# Redesigning a minibinder against prefoldin subunit 6

An arginine on a helix of prefoldin subunit 6, from Bdelloidea, offers its positive charge to a binding site that spans helices and an exposed strand edge. The design bound to this site in the starting model is a 71-residue minibinder. All structures and outcomes here are computed, not measured, and changes in binding reflect how a structure prediction model rates each variant's interface.

Target sequence: MAPDLNKKLEDEVEKYRLTQNEMKKFVTQQQQLFITKTENDFVKQEFENLDSDSVIYKLVGPVLVKQELGEGKETVEKRLVYCEGELKRLAALMKDTEKKLEIHREVIAKIQQQIAANK

Starting binder: EETEAEEALREFLEFLQSNPGDWDIYIIEPPDDDGKPFKLVLSPTANADPDDRAKARSLARKFLKALEAAQ

That arginine is the target's R79, which meets binder D24 and S43. The binder's first strand pairs with the target's V55, Y57 and L59, while its second strand and second helix face the target helix bearing E39. Every substitution is on the binder, and the starting design is the first lead.

## L16I, L42R, R53F and R57Q

Binder L16, in the first helix, grazes target L59, and L42, in the second strand, grazes target V43. R53 and R57, in the second helix, form salt bridges with target E39. Placed in the current lead, these substitutions shift predicted binding very unfavorably. No reliable pose emerges. Removing the positive charges facing E39 is a plausible cause, though an arginine at 42 could also disturb the fold.

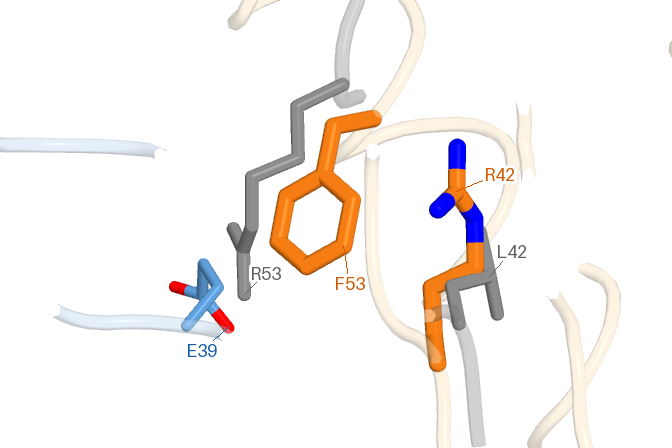
R53F and L42R near target E39, with old side chains in gray, new ones in orange and target residues in blue. Each close-up shows one of several predicted models, with close polar atoms joined by dashes; the text follows the consensus of the predictions, so the two can differ.

## I25L, I28M, S43A and R53K

In the binder's first strand, I25 pairs with and rests on target L59, and I28 contacts target L50 and I56. S43 hydrogen-bonds to target N40 and R79, while R53 bridges to target E39. Predicted affinity falls sharply relative to the current lead, and the model cannot place the binder confidently. Alanine lacks serine's hydroxyl, and losing β-branched isoleucines may loosen the strand, but these effects cannot be separated.

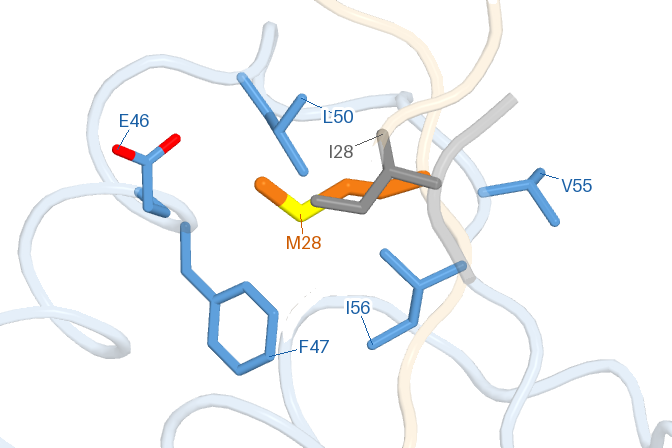
I28M beside target F47, L50 and I56.

## L16Q and E29V

Binder L16 lies at the fringe of target L59. E29, in the first strand, pairs with the backbone of target V55 and hydrogen-bonds to target Y57. With these substitutions included, the binder is expected to outbind the current lead, and both are carried forward.

V29 keeps the backbone pairing and lies against Y57, while Q16 brushes target L59 and G61. Binder Y26 gains contact with target I56 and Q67, although the R57 salt bridge disappears. Valine suits both a strand and an aromatic neighbor, which may explain the gain, but Q16 could contribute.

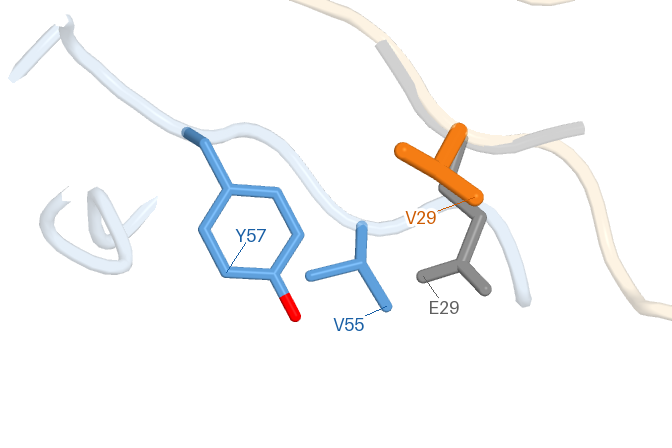
E29V beside target V55 and Y57.

## L13V, I27L, T45S and N47E

Binder L13, in the first helix, rests on target G61 and P62. I27 pairs with target Y57 and touches target L64. In a binder loop, T45 skims target T36 and R79, and N47 has no lasting contact. With these substitutions in place, the binder appears in the model to outbind the current lead, so all four stay.

V13, L27 and S45 preserve their contacts, and E47 just reaches target Y82. Elsewhere, binder G21 gains a backbone hydrogen bond to R79 and the R57 bridge returns, while L9 replaces F12 and F63 against target L59. A small reseating seems likelier than any single decisive substitution.

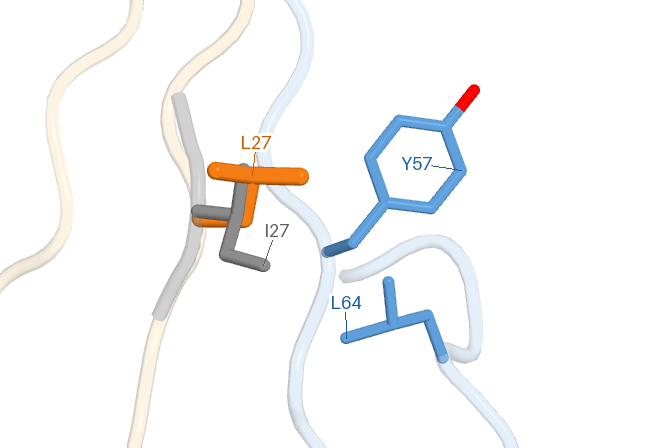
I27L beside target Y57 and L64.

## V13K, D24S, Y26L and S43A

Binder V13 covers target G61 and P62, and D24 forms salt bridges with target K58 and R79. Y26 lies against target F47, I56, K58 and Q67, while S43 bonds to target N40 and R79. Introduced together, the substitutions severely impair predicted binding. No dependable pose remains, perhaps because an acid, an aromatic ring and a hydroxyl all leave the interface at once.

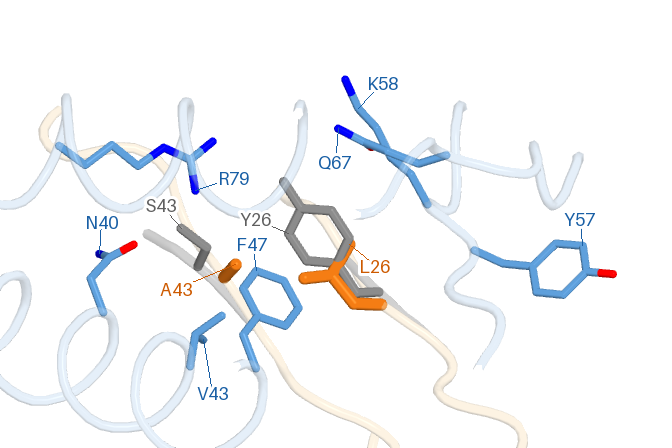
Y26L and S43A with target N40, F47, K58, Q67 and R79.

## W23Y and Y26D

Binder W23, early in the first strand, lightly touches target E39 and R79, while Y26 spans the patch around target F47. This pair shifts predicted binding strongly against the candidate.

Y23 makes no stable contact, and D26 retains F47 and I56 but loses target K58 and Q67. Binder S43 also loses its bond to target N40. A short, charged side chain probably suits this largely nonpolar patch poorly, though the smaller ring at 23 may matter too.

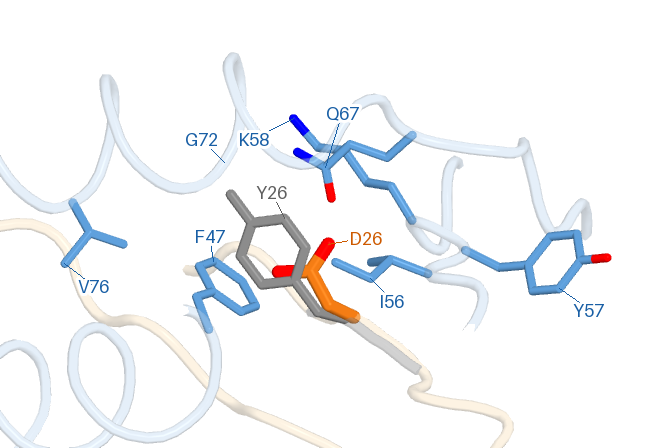
Y26D among target F47, I56, K58 and Q67.

## Q17R and L27P

Binder Q17, in the first helix, has no persistent target contact, whereas L27 pairs with target Y57 and touches target L64. Against the current lead, computed affinity decreases steeply.

R17 stays uninvolved. P27 touches Y57 and L64, but the backbone hydrogen bonding is gone. Proline has no amide hydrogen to donate, so interrupted strand pairing is the likely cause.

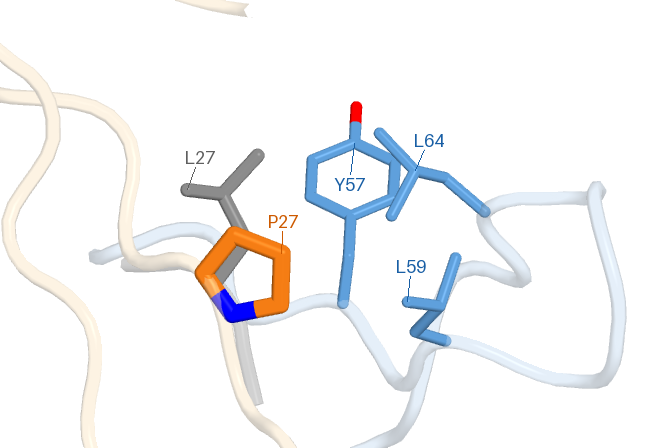
L27P beside target Y57, L59 and L64.

## L9E and Y26W

Binder L9, in the first helix, rests on target L59, and Y26 occupies the F47 patch. Carrying this pair, the binder is predicted to track the current lead closely, and the lead is unchanged.

W26 keeps the tyrosine's contacts and extends to target G72 and T75. E9 moves to target P62, binder F12 takes over at L59, and the R57 bridge is lost. The patch seems to have room for a larger ring, although gains and losses may be cancelling.

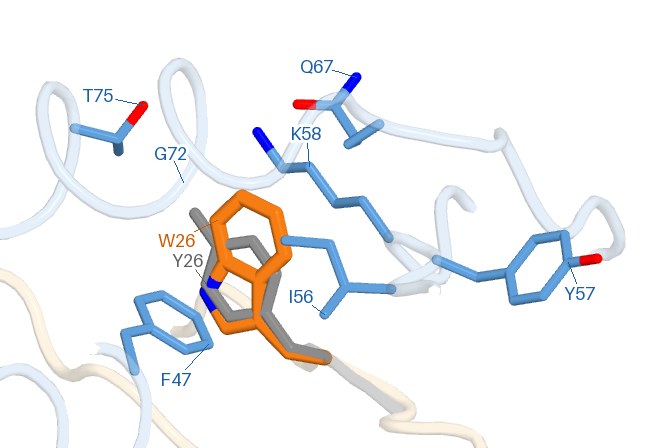
Y26W with target F47, I56, K58, G72 and T75.

## D22S, P31H, L42Y and R53A

In the binder's loops, D22 grazes target R79 and P31 contacts target D53. L42 skims target V43. Binder R53 lies along target I35, hydrogen-bonds to T36 and forms a salt bridge with E39. With these substitutions, the binder appears in the model to fall far short of the current lead.

S22 and A53 make no sustained contact, H31 shifts to target D51, and Y42 remains peripheral. Binder G21 also loses its bond to R79. Alanine can replace neither the reach nor the charge of arginine, which probably accounts for part of the drop.

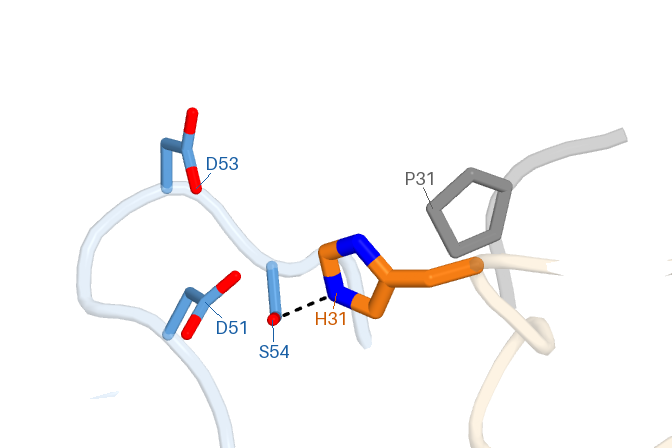
P31H near target D51, D53 and S54.

## D34H, E47W, P50H and R53N

In the binder's loops, D34 sits near the like-charged target D51, and E47 brushes target Y82. In the second helix, P50 contacts target Q32 and R53 engages target I35, T36 and E39. Together, the substitutions impair predicted binding.

H34 and W47 hold no contacts, while H50 and N53 only skim the target helix. Any relief of repulsion near D51 is apparently outweighed, perhaps by the lost salt bridge at 53.

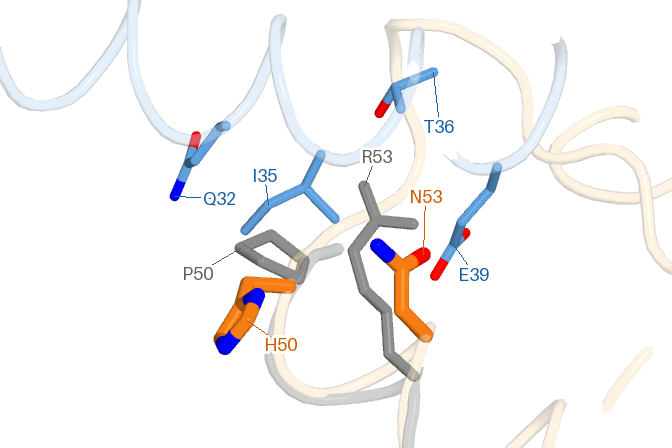
R53N and P50H facing target Q32, I35, T36 and E39.

## Y26F and R53K

Binder Y26 covers the target's F47 patch, and R53 reaches target I35, T36 and E39. Placed in the current lead, this pair shifts predicted binding unfavorably.

F26 touches the same residues as tyrosine. K53 keeps the E39 salt bridge but gives up I35 and T36. Either that shorter reach or the missing hydroxyl at 26 could be responsible, and the contacts do not settle which.

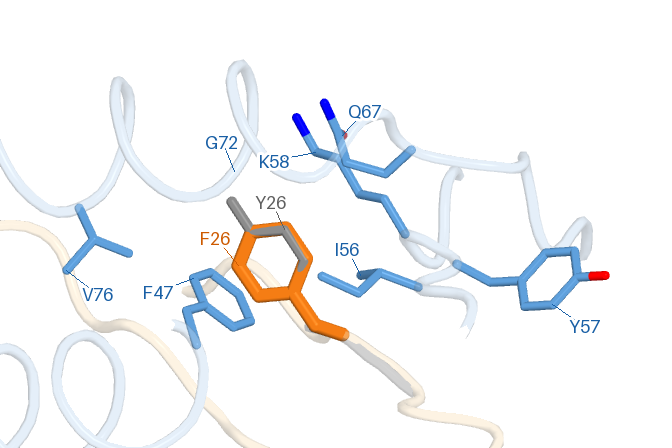
Y26F among target F47, I56, K58 and Q67.

## I25Q, V29F, L42F and P44N

Binder I25 and V29 pair with the target strand, resting on L59 and Y57 respectively. L42 grazes target V43, while P44 contacts target T36 and E39 and bonds through its backbone to N40. Predicted affinity drops far below that of the current lead, with no trustworthy pose. A polar residue against L59, added bulk and the loss of a rigid proline are all possible causes.

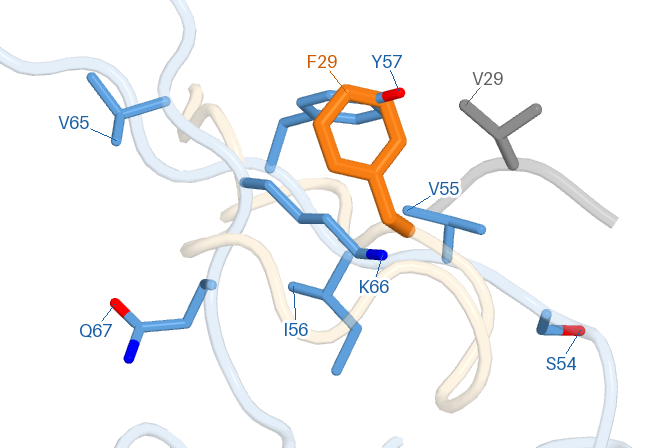
V29F, laid onto the earlier design's pose, near target V55, I56 and Y57.

## L9F, L27F, L42Q and R53Q

Binder L9 contacts target L59, and L27 pairs with target Y57 beside L64. L42 is marginal to target V43, and R53 bridges to target E39. With this set included, the binder is expected to underperform the current lead badly.

F9 adds target P62, F27 retains the pairing, and Q42 stays marginal. Q53 merely brushes target T36, and binder I25 slips off L59. The missing positive charge again looks relevant, though the larger rings may also disturb packing.

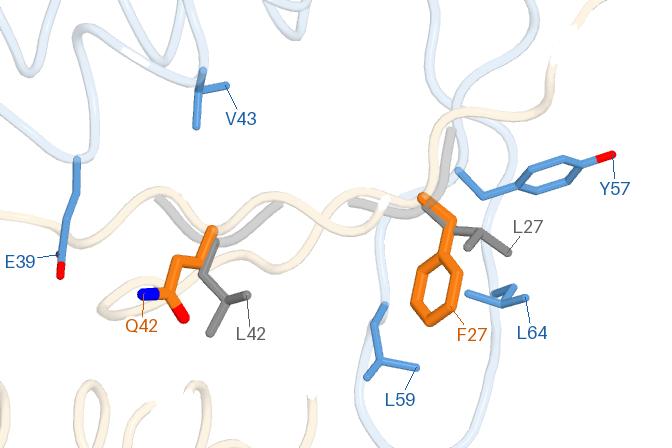
L27F and L42Q with target E39, V43, Y57, L59 and L64.

## L42Y and R53V

Binder L42 sits at the edge of target V43, and R53 stretches across target I35, T36 and E39. With both replaced, the binder appears in the model to be much weaker than the current lead.

Y42 only skims E39 and V43, V53 loses touch with the target, and binder G21 no longer bonds to R79. This echoes the R53A candidate and suggests that 53 needs length and charge, but both candidates also carry L42Y.

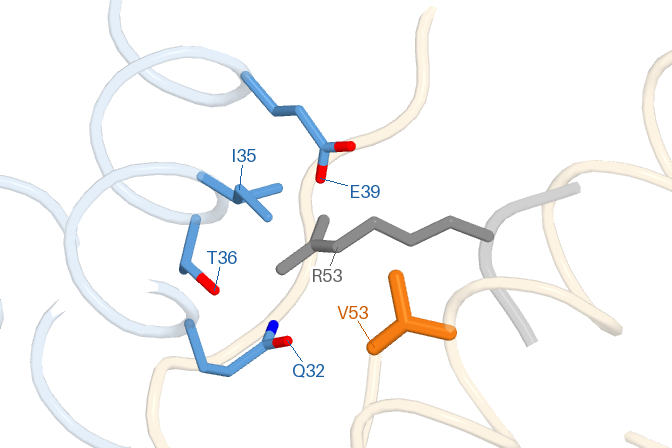
R53V opposite target Q32, I35, T36 and E39.

## D24N and E47M

Binder D24 forms salt bridges with target K58 and R79, whereas E47 hardly reaches target Y82. Introducing this pair greatly impairs predicted binding and leaves the pose unresolved. Asparagine keeps aspartate's size without its charge, so the lost salt bridges are the likeliest explanation, although E47M is not tested alone.

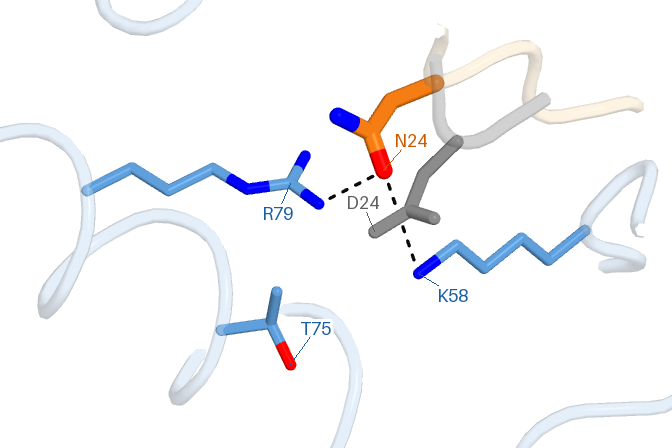
D24N beside target K58, T75 and R79.

## R53K and K62E

Both positions lie in the binder's second helix, where R53 engages target I35, T36 and E39, and K62 has no regular target contact. Placed in the current lead, the pair shifts predicted binding favorably and is retained.

K53 keeps only its packing and salt bridge with E39, and E62 stays off the interface. Binder F12 replaces L9 against target L59, Q16 bonds to the backbone of target G61, and S43 regains target V43, while the R57 bridge is lost. Since R53K fares worse alongside Y26F, lysine seems tolerated rather than inherently better. K62E may act indirectly, but the contacts do not explain the gain.

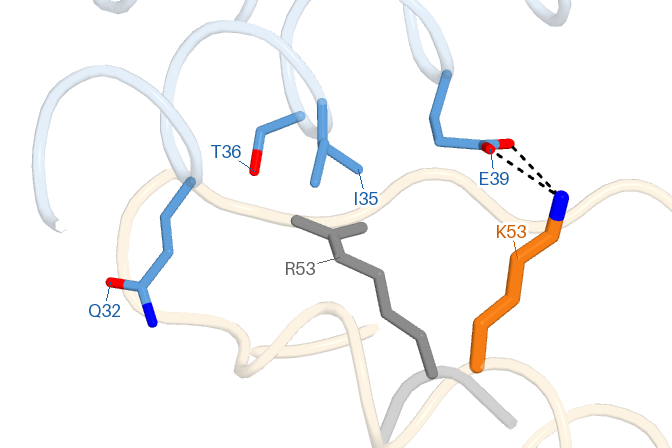
R53K facing target Q32, I35, T36 and E39.

## The resulting design

The best design carries L13V, L16Q, I27L, E29V, T45S, N47E, R53K and K62E. Its predicted binding is far better than that of the start, and its interface is modelled with confidence.

Final binder: EETEAEEALREFVEFQQSNPGDWDIYLIVPPDDDGKPFKLVLSPSAEADPDDKAKARSLAREFLKALEAAQ

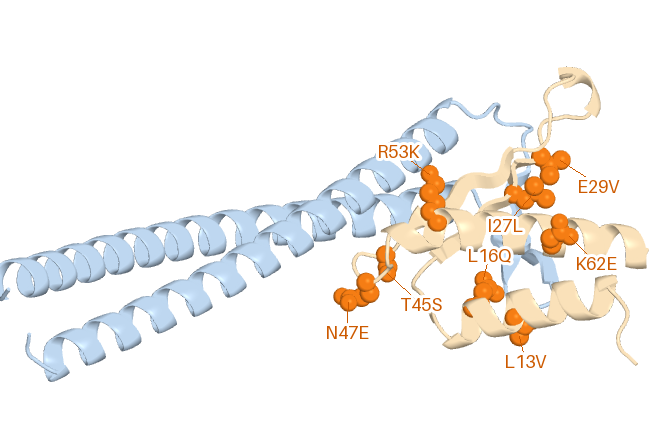
The final complex, with the target in pale blue, the binder in pale orange and side chains that differ from the start as orange spheres.

## What this target wants

The predictions favor unbroken backbone pairing between binder positions 25, 27 and 29 and target L59, Y57 and V55, with aliphatic side chains along that strand. At binder 26 they favor tyrosine against the target's F47 patch, with tryptophan apparently tolerated.

They also favor matched charges: aspartate at binder 24 for target K58 and R79, and arginine or lysine at 53 for target E39. Binder S43 and P44 supply hydrogen bonds to target N40 in the best design, and its F12, V13 and F63 cover the nonpolar turn from target L59 to P62.

The predictions argue against proline at 27, an acid at 26 and uncharged residues at 24 or 53. Every candidate that replaces L42 or S43 also fares badly. Because substitutions always come in groups, each of these preferences remains an inference.